A minibinder against a Bacteroidota isopentenyl-diphosphate delta-isomerase

A tyrosine stands in one of the loops of isopentenyl-diphosphate delta-isomerase from Bacteroidota, offering both an aromatic ring and a hydroxyl to an approaching protein. This enzyme is the target, and the binder is a 78-residue minibinder with three helices.

Target sequence: MSEVKEFVVLVDDQDNVLGTMEKMEAHKKGCLHRAISVLLFDPDHRILLQKRASTKYHWPNIWSNAVCSHPRENETYEAAARRRLPEELGIAADLDWKFSFIYQATDVVSALHEHELDHVFFGLIEDAPLNVNPAEVGEVKWIEKEVLEKAIADNPDHYSFWFKIILQEVKQRKLWPS

Starting binder sequence: GKSAIEELEEELEILKRRYANVPLSPEDRRKLNEFLREGRELLEELKKTGLSDEEVVAKFMEFAMKYVDDLYRIIGMR

Structure prediction before any mutation:
């Protein structure tokens, strides 16, 4: 059986494609690469959280936004976002691009680096039932903005670092639905 | 605020708790346990040195680089 390595798309800070790199190498070197994030809201302006399945190696039992992924080579940001929604949550939704931003994070404990040009999409979910993939998602919940802010303040290590970064950007840009 | 040593001790404890019940392979469990043990030992030694927070972080990252492939496989990033 051949092993297929996962690749990320490298970019400069203007989103010009520079090539691809194997995902682990990109995180060891801290190379800037493309990413997407999807935040889902309901008509009452609550955000959907997913709790990563307890059986996953990476970030088990951690609460996060609806979807994160890396675009494939020659895949648009929107296509990547639309591809992952059904894989994790069993739904499709109309997605609305909101902003992009660059962030860096170094995890001193693992000596790994995150450096992403992240394109953030919002979606509205009114009545569609979720059909989560239990191998990926252990639990979901809808939560109000202020309740979430307090929950994160009370237990910050229960939430992914990238979700907390994204939420700060949403807050600074005043983009939470109203 | 917290010193770099205190922050790193907390991070190692969080990591230990996060993975306490994850069904890692025996090899990955052994590697994670080795990393956690050696990391705590390093921090205990660094307490005796009077190094600055910046120097503590640099020495810990040097140690962590020895495990970077295992840590990426087990912990990952986003």
């Amino acid at each position: 059986m051949s092993e297929v390595k996962e690749f990320v798309v490298l970019v400069d800070d203007q989103d010009n494609v520079l090539g691809t790199m194997e995902k682990m190498e990109a995180h060891k070197k801290g190379c800037l690469h493309r990413a997407i994030s999807v935040l889902l809201f309901d008509p009452d302006h609550r955000i959907l959280l997913q709790k990563r399945a307890s059986t996953k190696y990476h970030w088990p039992n951690i609460w996060s936004n609806a979807v994160c992924s890396h675009p494939r080579e020659n895949e648009t940001y929107e296509a990547a976002a639309r591809r992952r929604l059904p894989e994790e949550l069993g739904i499709a939704a109309d997605l609305d691009w909101k902003f992009s931003f660059i962030y860096q994070a170094t995890d001193v404990v693992s000596a790994l680096h995150e450096h992403e040009l992240d394109h953030v999409f919002f979606g509205l979910i009114e009545d569609a039932p979720l059909n989560v993939n239990p191998a990926e998602v252990g639990e979901v919940k809808w939560i109000e903005k202020e309740v979430l802010e307090k929950a994160i303040a009370d237990n910050p290590d229960h939430y992914s670092f990238w979700f907390k970064i994204i939420l700060q950007e949403v807050k600074q840009r005043k983009l939470w639905p109203s | 605020g917290k010193s770099a040593i205190e922050e790193l001790e907390e991070e190692l404890e969080i990591l230990k708790r996060r993975y306490a019940n994850v069904p890692l392979s025996p090899e990955d469990r052994r590697k994670l346990n080795e990393f956690l043990r050696e990391g705590r030992e390093l921090l205990e030694e660094l307490k005796k040195t009077g190094l600055s927070d910046e120097e503590v972080v640099a020495k810990f990252m040097e140690f962590a680089m020895k495990y970077v492939d295992d840590l990426y496989r087990i912990i990952g990033m986003r």

All structures and binding changes described here come from computation, not from laboratory measurement. Each variant is made from the incumbent, the best design up to that point, and is compared with it.

1. After R78->D, the binder is predicted to hold the target far more loosely than the incumbent does. At the binder's C-terminus, R78 forms salt bridges with target E116 and D118, hydrogen-bonds to S37, Y103 and the backbone of I36, and lies against C68 and W162. The aspartate gives up all of this, instead pairing with target R52 and touching H58. A short, negative side chain appears ill suited to an acidic pocket that a long, positive one can reach into. The starting design remains the incumbent.

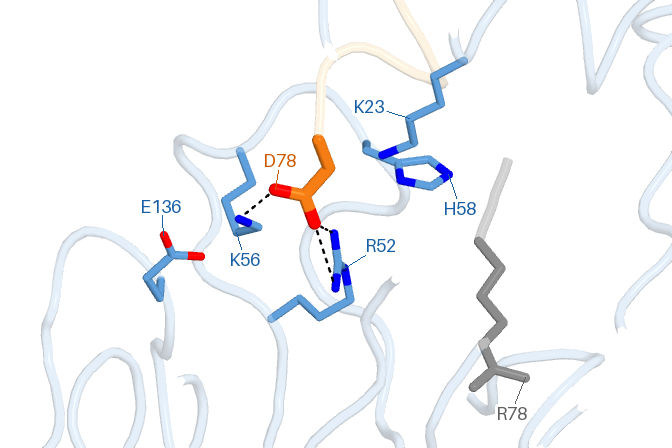
R78->D, with the old binder laid onto the new pose, the old side chain in gray, the new one in orange, and target K23, R52, K56, H58 and E136 in blue. Only one of the repeated predictions is pictured each time, with dashes for its possible hydrogen bonds; the discussion ignores those that don't recur across predictions.

2. In silico, R78->I should lower affinity for the target. Isoleucine keeps the contacts with target C68 and W162, and its backbone hydrogen-bonds to K23, but arginine's polar network is gone. Binder M77 also loses target H113 and F161, and the backbone of binder Y72 releases target H58. The smaller penalty than with aspartate suggests that a hydrocarbon satisfies the pocket's wall while leaving its acids unpaired. The mutation is dropped.

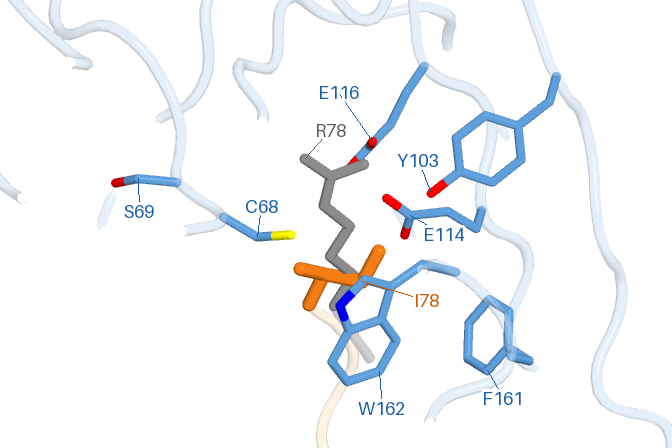
R78->I, shown with target C68, S69, Y103, E114, E116, F161 and W162.

3. With I75->M, the modelled association with the target seems to deteriorate. I75, in the binder's third helix, only grazes target H58 and W59, whereas methionine rests against S110. The binder's R78 backbone gains a hydrogen bond to target K23, but its Y72 backbone loses the one to H58, and its M77 parts from H113 and F161. The longer, more flexible side chain may unsettle the neighboring terminal segment. I75 stays.

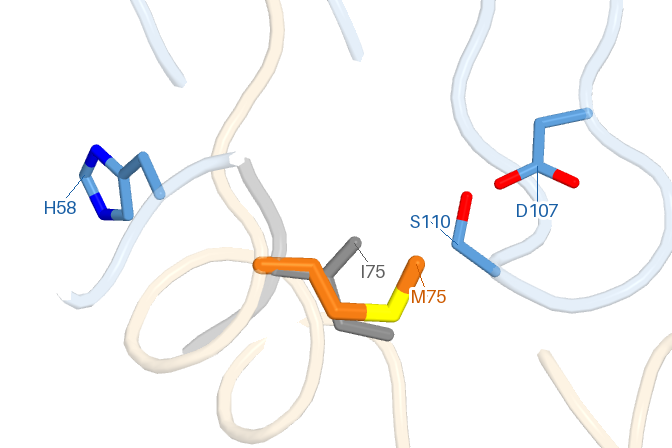
I75->M, shown with target H58, D107 and S110.

4. With Y72->F, the binder is expected to bind more tightly. Either ring, projecting from the third helix, lies against target K23, M24, H27 and L112, and either backbone hydrogen-bonds to target H58. Binder D69 gains a contact with target M24. The tyrosine hydroxyl has no evident partner, so removing it plausibly saves the cost of taking a polar group out of water while preserving the ring's fit. This variant becomes the incumbent.

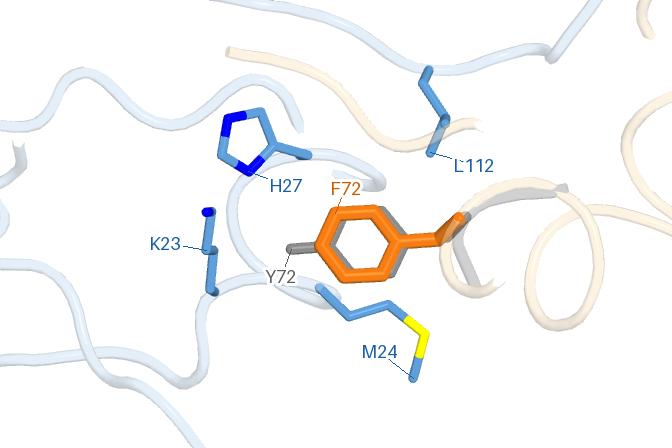
Y72->F, shown with target K23, M24, H27 and L112.

5. Should the binder carry V22->A, its predicted affinity will fall steeply. V22, in the loop after the binder's first helix, sits against target P60, which alanine scarcely reaches. Binder Y19 lets go of target Y57 and hydrogen-bonds to the W59 backbone instead, binder I75 also engages W59, and binder F72 loses its backbone bond to H58. Valine's bulk probably helps keep the binder in register with this target loop. The incumbent stands.

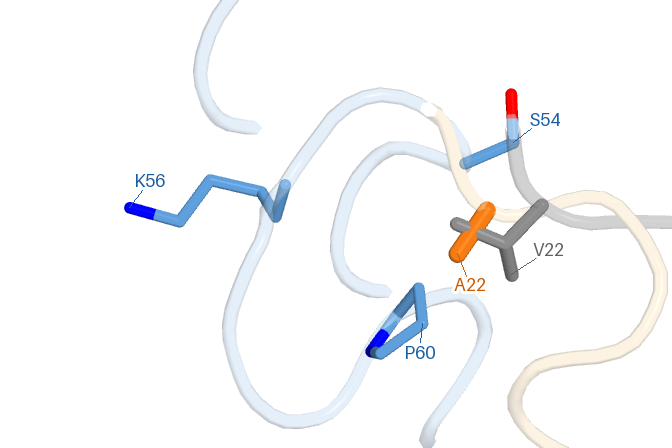
V22->A, shown with target S54, K56 and P60.

6. The pair L24->V and F72->M is computed to be strongly unfavorable for binding. Binder loop position 24 touches target Y57 as either residue, although neighboring P23 loses target T55. Methionine at binder position 72 keeps target M24 and L112 and adds K28, but loses K23, H27 and the backbone bond to H58. A flexible chain may be a poor substitute for a flat ring here, though the blame cannot be divided between the mutations. Neither is retained.

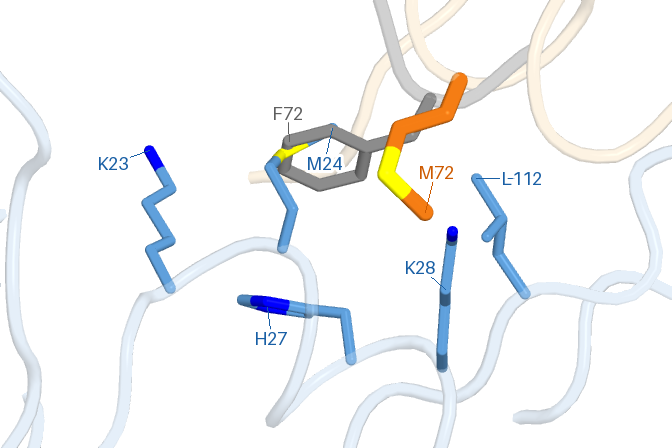
F72->M, shown with target K23, M24, H27, K28 and L112.

7. After A58->K, the binder is predicted to hold on about as tightly as the incumbent does. Position 58 lies in the binder's third helix, and neither alanine nor lysine makes a lasting contact with the target. The added length and charge presumably find room in the solvent. The incumbent keeps its alanine.

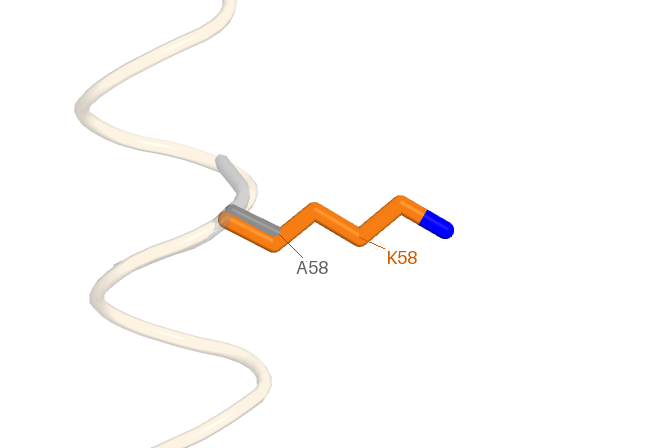
A58->K, with no target residue near enough to be drawn.

8. In silico, F35->H should raise affinity for the target. F35, in the binder's second helix, rests on target V109. Histidine preserves that contact and adds a hydrogen bond to the V109 backbone. Around it, binder L12 gains target V109, F60 gains V108, and A64 gains S110. A smaller ring with a polar nitrogen seems to suit a spot where nonpolar side chains adjoin an accessible backbone, and may let the binder close in. H35 joins F72 in the new incumbent.

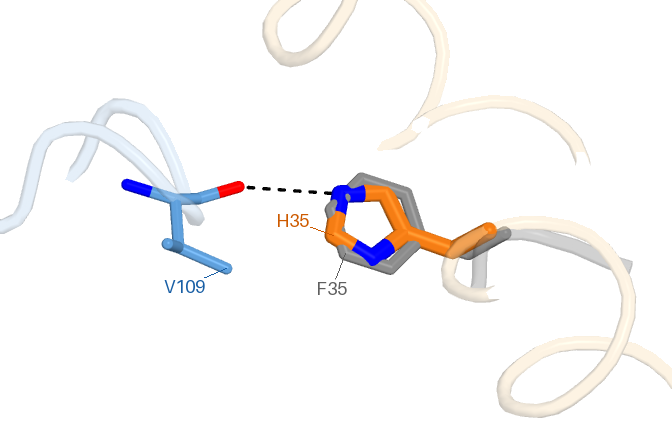
F35->H, shown with target V109.

9. With L71->I, the computed association seems to deteriorate sharply. Both isomers contact target S110 from the binder's third helix, so that contact alone does not explain the result. Elsewhere, binder A64 loses target S110, M77 loses H113, and the F72 backbone loses H58, while the R78 backbone gains K23. Isoleucine branches closer to the main chain, which may alter how the helix seats. Leucine is kept.

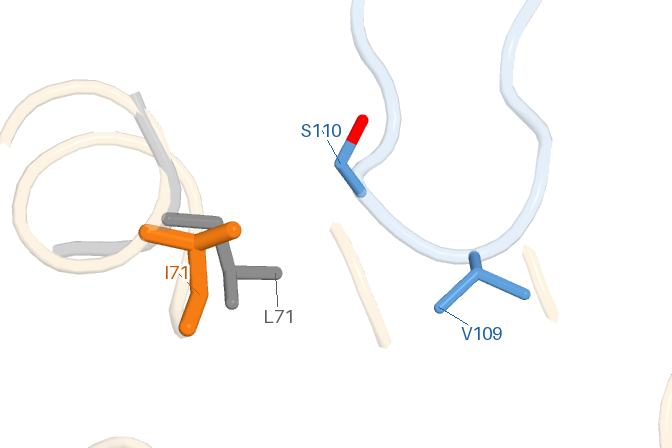
L71->I, shown with target V109 and S110.

10. With V68->Y, the binder is expected to bind less tightly. V68, also in the third helix, lies against target K28, A111 and L112. Tyrosine keeps these contacts and hydrogen-bonds to the K28 backbone, and binder I75 and G76 engage target W59. However, the backbones of binder F72 and R78 lose their bonds to target H58 and E114, respectively. The large ring appears to buy a local hydrogen bond by displacing the end of the binder. The variant is set aside.

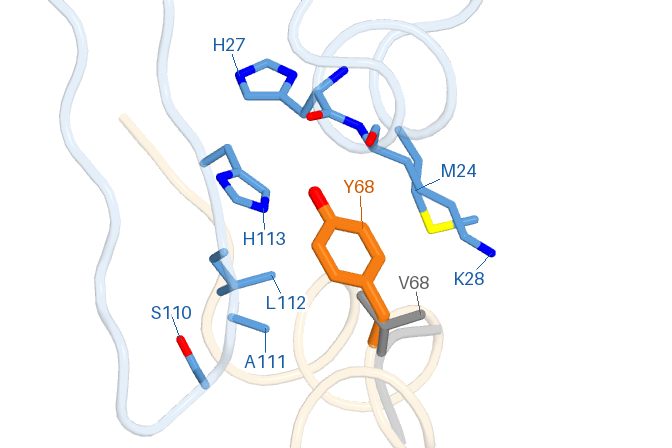
V68->Y, shown with target M24, H27, K28, S110, A111, L112 and H113.

11. Should the binder carry G1->S and A58->K, its predicted affinity will rise. Neither the binder's N-terminal residue nor its position 58 has a persistent target contact before or after, so the contacts offer no explanation. A58->K alone was neutral in an earlier incumbent, which hints at a role for the serine or for the combination but does not settle the matter. Both mutations are carried forward.

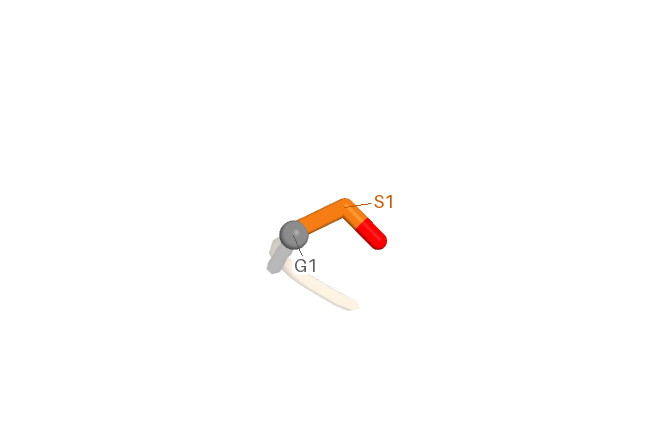
G1->S, with no target residue near enough to be drawn.

12. Together, F60->Q and F72->Y are predicted to be unfavorable for binding. F60, in the binder's third helix, covers target V108 and V109, while glutamine keeps only V108 and hydrogen-bonds to its backbone. Y72 makes the same contacts as F72, and binder R17 gains a salt bridge with target D157. The returning hydroxyl may contribute, as variant 4 suggests, and so may the lost cover over V109. The incumbent is unchanged.

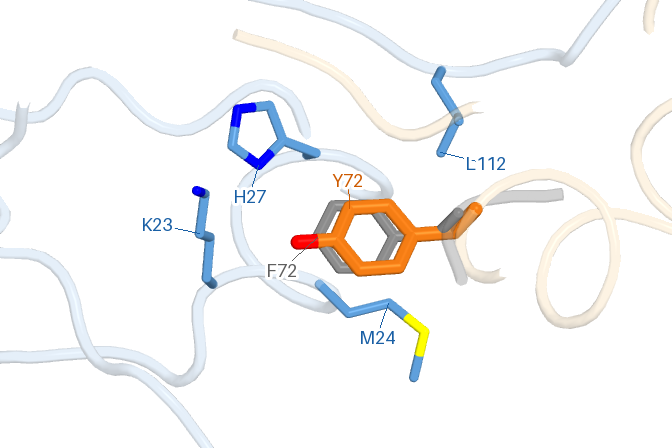
F72->Y, shown with target K23, M24, H27 and L112.

13. After R73->K and R78->L, the modelled binder holds the target more loosely than the incumbent does. Binder position 73, in the third helix, bonds to target H58 through its backbone, and lysine preserves this. L78 behaves like the earlier isoleucine: it touches target C68 and W162 and bonds to K23 through its backbone, but forfeits the salt bridges and side-chain hydrogen bonds. That loss is the likelier cause, although the lysine is not tested separately. Both arginines stay.

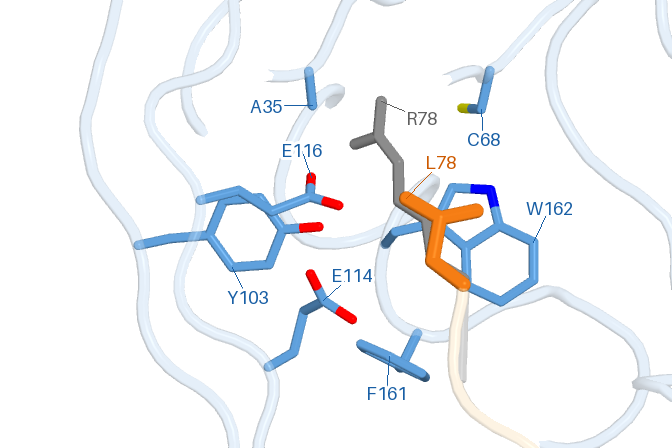
R78->L, shown with target A35, C68, Y103, E114, E116, F161 and W162.

14. In silico, R18->F with M61->K should greatly lower affinity. In the binder's first helix, phenylalanine keeps the contacts of R18 with target W59 and P60 and adds I62. In the third, M61 nestles among target T106, V108 and A111, whereas lysine merely brushes the last two. Binder Y19, A64 and F72 also lose interactions with target Y57, S110 and H58, respectively. A charge on a largely nonpolar patch is a plausible culprit, but either mutation could be responsible. Both are discarded.

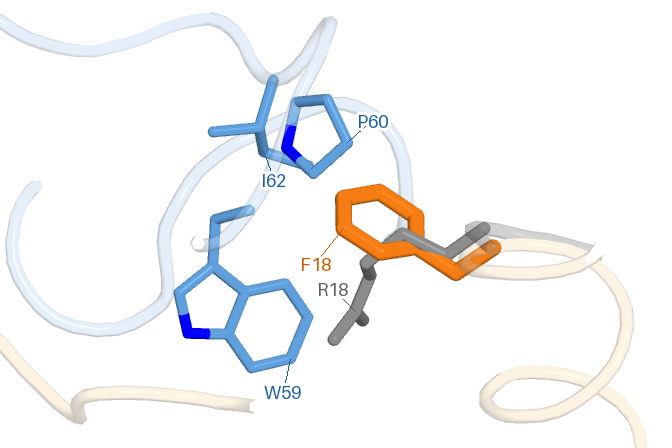
R18->F, shown with target W59, P60 and I62.

15. With V68->P and I75->M, the predicted association seems to deteriorate severely. Proline at binder position 68 retains target K28 but loses A111 and L112, and its missing amide hydrogen is likely to disturb the third helix. Binder position 75 now touches target S110 as either residue. Methionine there was already unfavorable in variant 3, so both mutations may contribute. Neither is adopted.

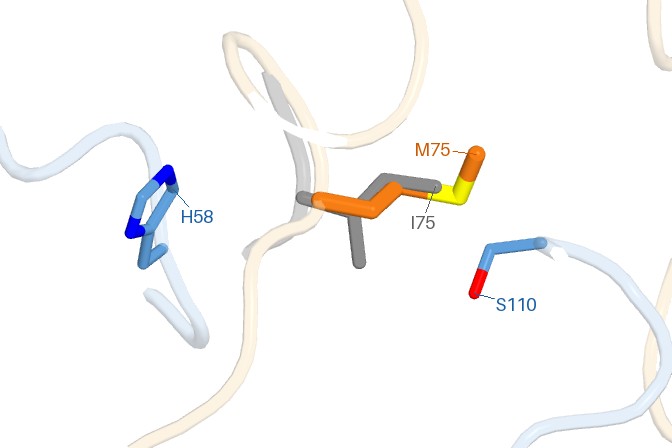
I75->M, shown with target H58 and S110.

The best design overall is variant 11, which carries G1->S, F35->H, A58->K and Y72->F. It is predicted to bind far better than the starting design, and its interface is modelled with confidence.

Final binder sequence: SKSAIEELEEELEILKRRYANVPLSPEDRRKLNEHLREGRELLEELKKTGLSDEEVVKKFMEFAMKYVDDLFRIIGMR

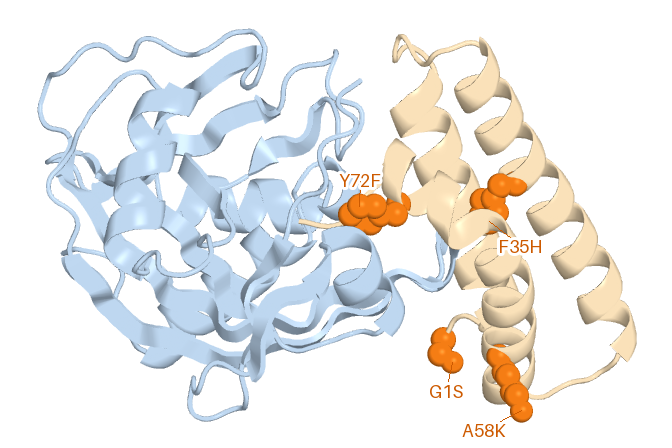
The final complex, with the target in pale blue, the binder in pale orange, and side chains that differ from the start as orange spheres.

The predictions favor a binder that places arginine at position 78, within reach of target E116 and D118, and a ring without a hydroxyl at position 72, against target K23, M24, H27 and L112. At binder position 35 they favor histidine, which both touches target V109 and bonds to its backbone. Nonpolar binder residues cover the surrounding stretch from target V108 to L112, with compact valine preferred at 68, leucine at 71 and isoleucine at 75; the case for F60 and M61 rests only on paired mutations. On the target loop, binder V22 needs enough bulk to reach P60, while Y19 and D28, never themselves mutated, hydrogen-bond to Y57.

The predictions argue against an acidic or purely nonpolar residue at binder position 78, alanine at 22, and a bulky ring or, less certainly, proline at 68. They also favor keeping the backbone of binder position 72 bonded to target H58, a link lost in many of the weaker variants, including some that gain new contacts elsewhere.